Target: the putative catalytic core domain-containing protein of NTP pyrophosphohydrolase MazG, from Rothia.

Target sequence: MLKNDDYVYDMRDDDYYPPHLVQKVADELRKFDELLEAGERDPQKIQARADEVTKNINTLADEFDEEDSEIETVARESIAETFYLILKEYGLEEDFDIEELIAERDW

Starting nanobody, numbered sequentially along the chain: DVQLVESGGGLVQAGGSLRLSCAASGFTFSDYDMYWGRQAPGKGREWVSDIRHINGRTYYASSVKGRFTISRDNAKNTLYLQMNNLKPEDTALYYCVKERFGSSFKIDKVWGQGTQVTVSS

The two are predicted to dock like this:
Amino acid sequence: MLKNDDYVYDMRDDDYYPPHLVQKVADELRKFDELLEAGERDPQKIQARADEVTKNINTLADEFDEEDSEIETVARESIAETFYLILKEYGLEEDFDIEELIAERDW
Amino acid sequence: DVQLVESGGGLVQAGGSLRLSCAASGFTFSDYDMYWGRQAPGKGREWVSDIRHINGRTYYASSVKGRFTISRDNAKNTLYLQMNNLKPEDTALYYCVKERFGSSFKIDKVWGQGTQVTVSS
Repeated sequence: MLKNDDYVYDMRDDDYYPPHLVQKVADELRKFDELLEAGERDPQKIQARADEVTKNINTLADEFDEEDSEIETVARESIAETFYLILKEYGLEEDFDIEELIAERDW
Repeated sequence: DVQLVESGGGLVQAGGSLRLSCAASGFTFSDYDMYWGRQAPGKGREWVSDIRHINGRTYYASSVKGRFTISRDNAKNTLYLQMNNLKPEDTALYYCVKERFGSSFKIDKVWGQGTQVTVSS
């Protein structure tokens, strides 16, 4: 699994993002990592977890807005990169299109 | 034309070290993320380590963490992999990969031909 600091590193390294909200995004992404670490390999179940994580991040966008922040290009790319890095760890990066994986996003 | 040429492989005893190089040409090296992959006999391709172009952030597969160190020298257009405490399971063809996220999260990859690393027990 990734280290805690590896989830959305570019958001953590940027003062624009409130650290406690960045950690909430990281916690959601860790749920995806945990599924794969547990050995799940059914593409439909992997996609369903990615949808759940993505939808939960959608709800965090309002919390970012309330603290004068936003899930924008830097955050979007950092989240997508984190999914990609997780997939690489388990050798699944060629089995999923990142755009399709996170298609439920509204950011 | 993009070229990625790996070198530095060889035969080494378990516990030993090797330093791999990947000489890159035909593109602006500093604009691209680079990674090392490997393929053991009869197995699929495995990602080993990654280095980002913007901030130099590094990532490692669990199987190599603490033993391998990825680095790049943008002035020399060269990617490196320092491999320490080598184990027989590290035996593989090691190749470097040029990659970049596109605007739609598409990932363009170009692969080198690889350099063989063989670790004897």

All structures and binding effects here are computed estimates that have not been tested experimentally.

## Step 1: R52N

Q: Is the binder mutation R52N, in CDR2, expected to be affinity-enhancing or affinity-reducing?

A: Expected to be strongly reducing, so the starting design remains the reference, the best design so far and the basis for the next step. R52 lies against target E81 and forms a salt bridge with it. With the shorter, neutral asparagine, no reliable binding pose emerges, suggesting that arginine's charge or reach matters.

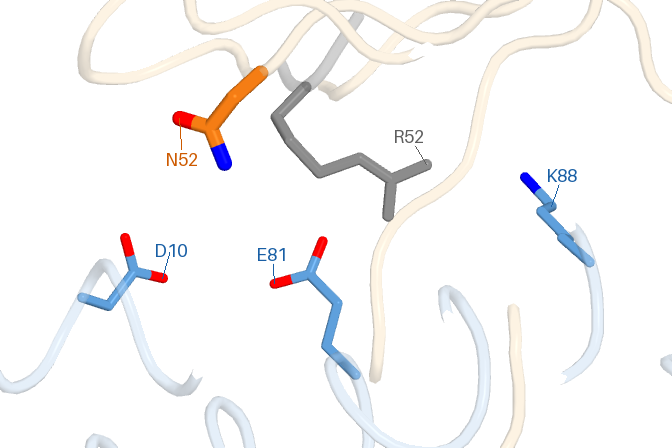
R52N near target D10, E81 and K88, with the old side chain gray, the new one orange and target residues blue. Here and below, any dashes link polar atoms that lie close in one sampled model; the discussion ignores those that don't recur across predictions.

## Step 2: Y35E, R57I, F101V

Q: Do Y35E in CDR1, R57I in CDR2 and F101V in CDR3 together give a gain of affinity?

A: No, predicted affinity falls, and the reference stays. E35 gains a salt bridge to target K88, but I57 loses one to target D6 while still touching target Y9. The small V101 keeps target Y84 but no longer reaches target A80 or E81. Binder S62 also loses its backbone hydrogen bond to target E89. No single mutation can be blamed.

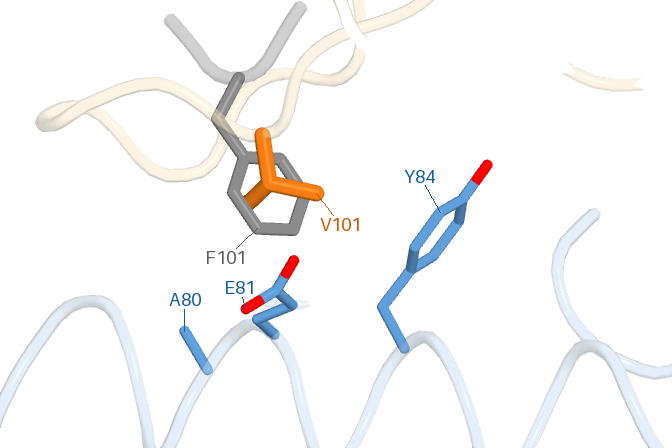
F101V beside target A80, E81 and Y84.

## Step 3: Y59H

Q: If Y59H were made in CDR2, would binding suffer?

A: Yes, binding is predicted to suffer, and the mutation is dropped. Y59 rests against target D6 and L85, whereas the histidine variant cannot be placed with confidence. A smaller, more polar ring may cover this patch less well.

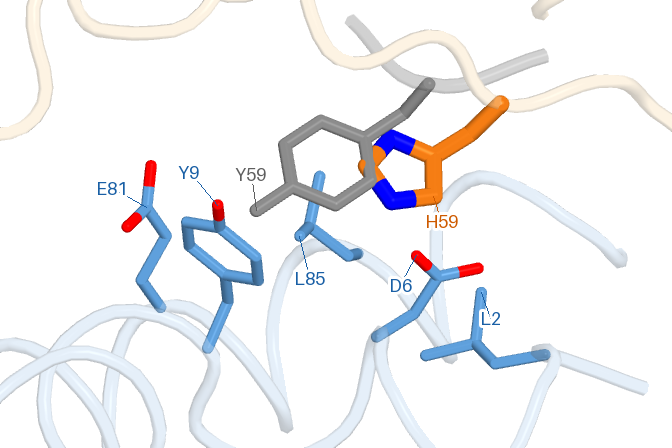
Y59H among target L2, D6, Y9, E81 and L85.

## Step 4: H53R, Y59L, F105Y

Q: Is combining H53R and Y59L in CDR2 with F105Y in CDR3 expected to enhance or reduce affinity?

A: Expected to enhance it, and all three enter the reference. H53 has no steady contact, while R53 grazes target E81. L59 trades target D6 and L85 for target L2, a hydrophobic match. Y105 keeps phenylalanine's contacts with target R76, A80, I98, E99, I102 and R105.

Elsewhere, binder R52 now meets target Y9, binder N55 hydrogen-bonds to target D13, and binder R57 to the backbone of target D5. Binder S62 loses its hydrogen bonds to target E89. CDR2 may be seated better, but the credit belongs to the combination.

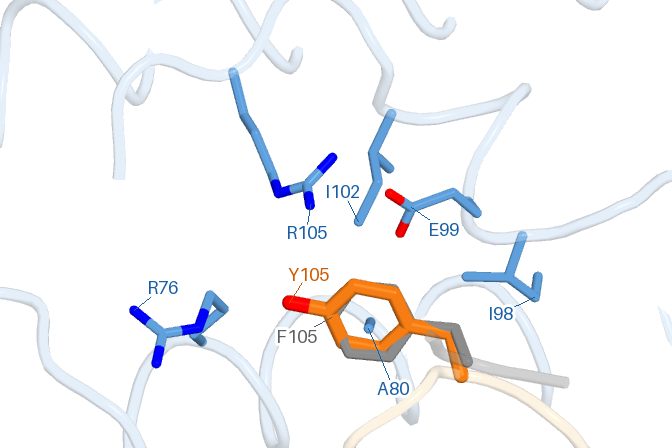
F105Y among target R76, A80, I98, E99, I102 and R105.

## Step 5: D50Y, E99Y, F101H

Q: Is D50Y in CDR2, with E99Y and F101H in CDR3, a gain-of-affinity combination?

A: No, computed affinity drops sharply, and none is kept. In the reference, binder D50 and E99 both form salt bridges with target K88, and binder E99 hydrogen-bonds to target Y84. F101 covers target A80, E81, Y84 and I98. The variant has no dependable pose. Removing both acidic partners of the lysine is a plausible cause, though histidine may contribute.

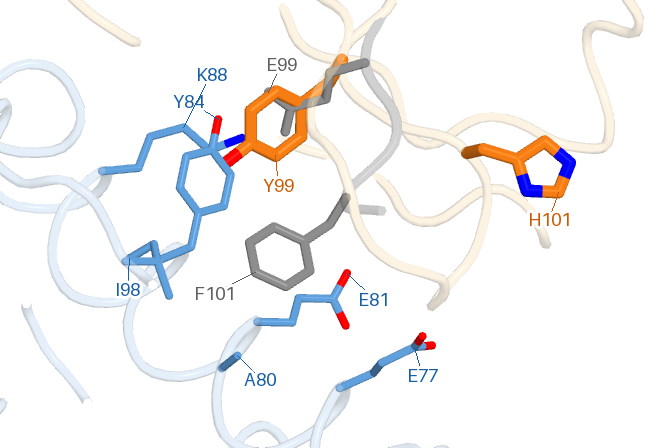
E99Y and F101H laid onto the reference pose, near target A80, E81, Y84, K88 and I98.

## Step 6: R52H, S103T, Y105W

Q: If R52H in CDR2 were made with S103T and Y105W in CDR3, would binding suffer?

A: Yes, modelled binding suffers badly, and the reference stands. R52 bridges to target E81 and touches target Y9 and L85, S103 only brushes target E77, and Y105 sits in the patch around target I98 and I102. The variant's placement is uncertain. Step 1 suggests that losing R52 could be enough, so this says little about threonine or tryptophan.

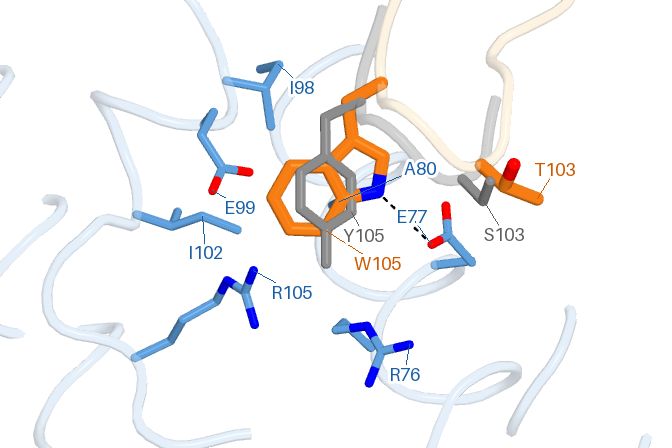
Y105W and S103T near target R76, E77, I98 and I102.

## Step 7: R52Y

Q: Is R52Y in CDR2 expected to be affinity-enhancing or affinity-reducing?

A: Expected to be reducing, so R52 stays. Tyrosine makes only glancing contact with target E81, giving up the salt bridge and the packing against target Y9 and L85. Binder N55 and R57 also lose their links to target D13, and R57 its bond to the target D5 backbone. Arginine may therefore help position the whole loop.

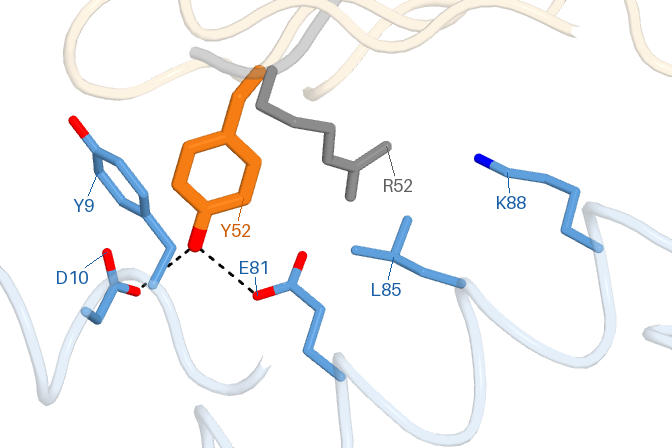
R52Y near target Y9, D10, E81, L85 and K88.

## Step 8: E99R

Q: Is E99R, in the binder's CDR3, a gain-of-affinity mutation?

A: No, it greatly reduces predicted affinity and is discarded. The glutamate pairs with target K88 and both touches and hydrogen-bonds to target Y84. Arginine yields no convincing pose, probably in part because it puts a positive charge beside that lysine.

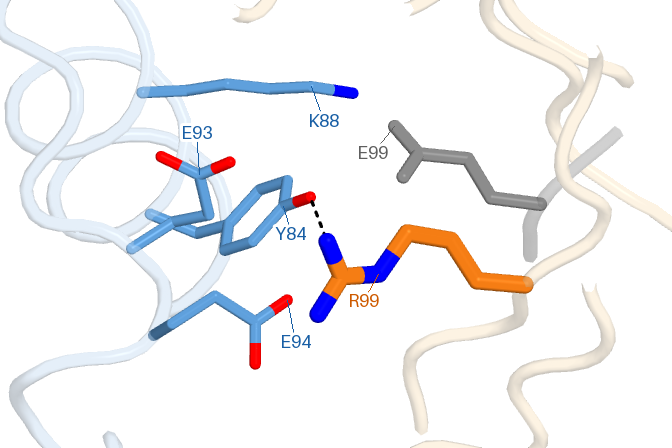
Binder E99R near target Y84, K88, E93 and E94.

## Step 9: K109Y

Q: If K109Y were made in CDR3, would binding suffer?

A: Yes, it is predicted to suffer severely, and K109 is retained. Lysine forms salt bridges with E93 and E94 in a target loop. Neutral tyrosine cannot replace them, which may be why the variant finds no settled pose.

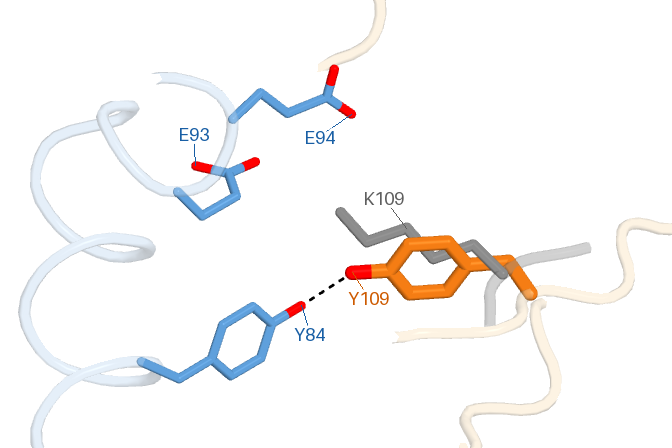
K109Y beside target Y84, E93 and E94.

## Step 10: D33K

Q: Is D33K in CDR1 expected to enhance or reduce affinity?

A: Expected to reduce it greatly, leaving the reference unchanged. D33 sits near the like charge of target E81, so a reversal looks attractive, yet the variant cannot be reliably positioned. The contacts do not explain this, though nearby target K88 might repel a lysine.

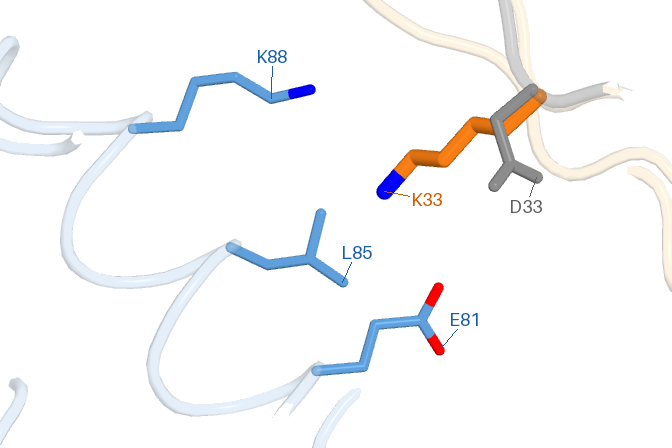
D33K laid onto the reference pose, near target E81, L85 and K88.

## Step 11: F101M

Q: Is F101M in CDR3 a gain-of-affinity mutation?

A: Yes, predicted affinity improves, and M101 joins the reference. Methionine keeps contact with target A80, E81 and Y84 but lets go of target I98, while binder Y105 loses target R105. These losses do not explain a gain. Perhaps a flexible hydrophobic chain fits the helix better than a rigid ring.

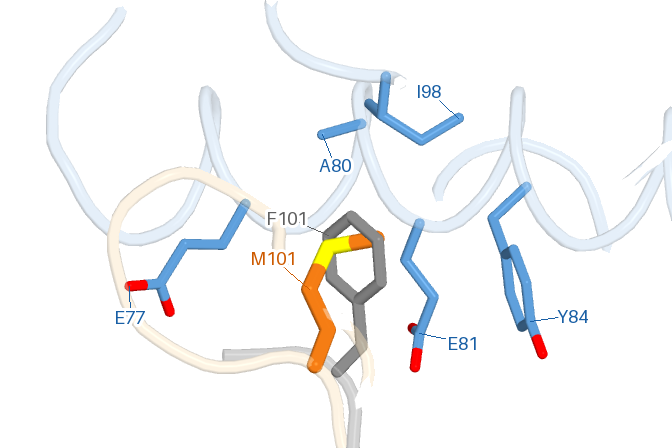
F101M among target E77, A80, E81, Y84 and I98.

## Step 12: R57H

Q: If R57H were made in CDR2, would binding suffer?

A: No, modelled binding actually improves greatly, and this becomes the reference. R57 forms salt bridges with target D6 and D13 and bonds to the target D5 backbone. H57 replaces these with a hydrogen bond to target D6 and stays against target Y9, while binder I54 gains contact with target D10. The compact ring may let the loop fit more snugly, outweighing the lost charge pairs.

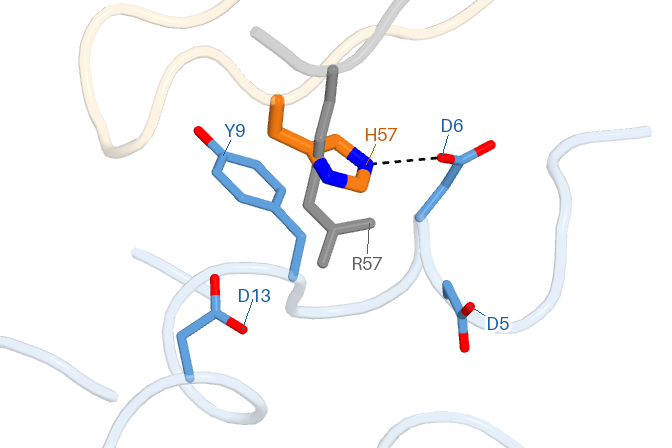
R57H near target D5, D6, Y9 and D13.

## Step 13: K109Y again

Q: With M101 and H57 in place, is K109Y expected to be enhancing or reducing?

A: Expected to be strongly reducing, and it is again left out. Here K109 hydrogen-bonds to target Y84 besides pairing with target E93 and E94. Tyrosine gives no trustworthy pose in this background either, supporting a need for the lysine's charge.

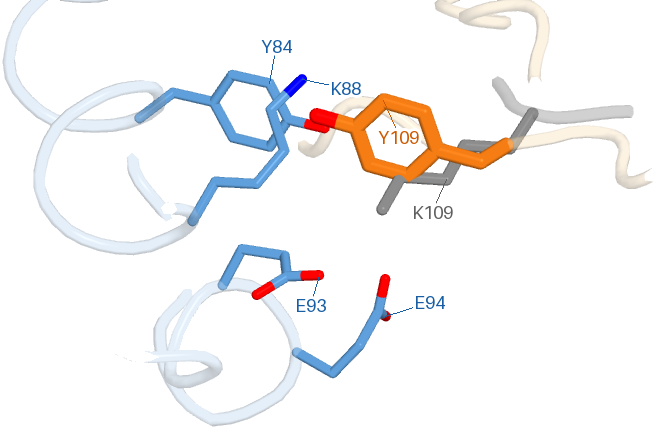
K109Y laid onto the reference pose, near target Y84, K88, E93 and E94.

## Step 14: E99F

Q: Does E99F, in the binder's CDR3, bring a gain of affinity?

A: No, computed affinity falls steeply, and glutamate stays. Phenylalanine lies against target Y84 and L85 but loses the hydrogen bond to Y84 and the salt bridge to target K88. CDR2 contacts shift too: binder R52 and R53 pair with target D10 and binder I54 meets target D13, while R52 leaves target Y9 and binder L59 leaves target L2. The new contacts apparently cannot replace what the carboxylate provides.

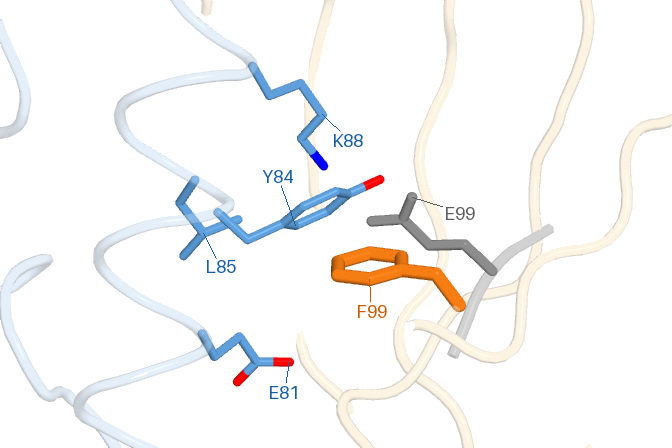
Binder E99F near target E81, Y84, L85 and K88.

## Step 15: Y35F

Q: If Y35F were made in CDR1, would binding suffer?

A: No, it is predicted to hold roughly steady, and the reference keeps Y35. Either ring rests against target K88, so the hydroxyl seems to add little.

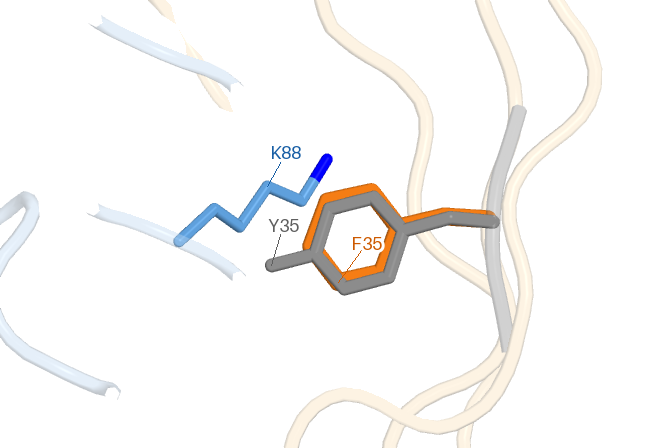
Y35F beside target K88.

## Step 16: S104G

Q: Is S104G in CDR3 expected to be affinity-enhancing or affinity-reducing?

A: Expected to be neither, and S104 stays. Serine skims target D97 and E99, and glycine only the latter. Such marginal contact probably contributes little.

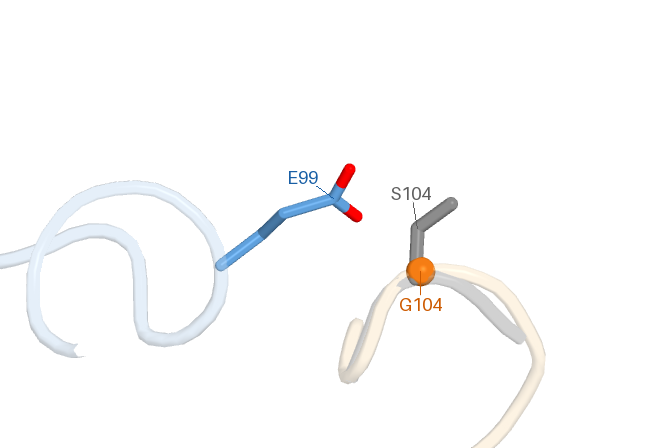
S104G beside target E99.

## The resulting design

The best design carries H53R, R57H, Y59L, F101M and F105Y. It is predicted to bind far better than the start, with a confidently modelled interface.

Final sequence: DVQLVESGGGLVQAGGSLRLSCAASGFTFSDYDMYWGRQAPGKGREWVSDIRRINGHTLYASSVKGRFTISRDNAKNTLYLQMNNLKPEDTALYYCVKERMGSSYKIDKVWGQGTQVTVSS

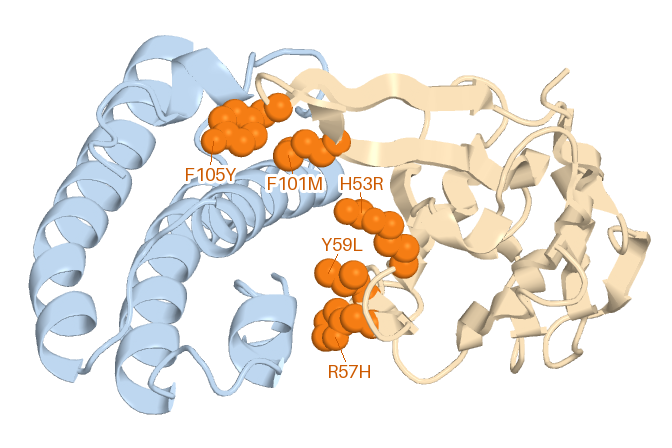
The final complex, with the target pale blue, the binder pale orange and side chains that differ from the start as orange spheres.

## What the target wants

The predictions favor a binder with specific charge pairs: R52 for target E81, E99 for target K88 and Y84, and K109 for target E93 and E94. Binder D50 also pairs with target K88, though it is never varied alone.

Around these, they favor histidine at binder position 57 against target D6 and Y9, and methionine at 101 against target A80, E81 and Y84. Tyrosine and phenylalanine serve about equally at 35. Binder R53, L59 and Y105 are supported only as a group, with L59 near target L2 and Y105 over target I98 and I102.

They argue against replacing the charged side chains at binder positions 52, 99 and 109, putting histidine at 59, or changing D33 to lysine merely because a target acid lies nearby.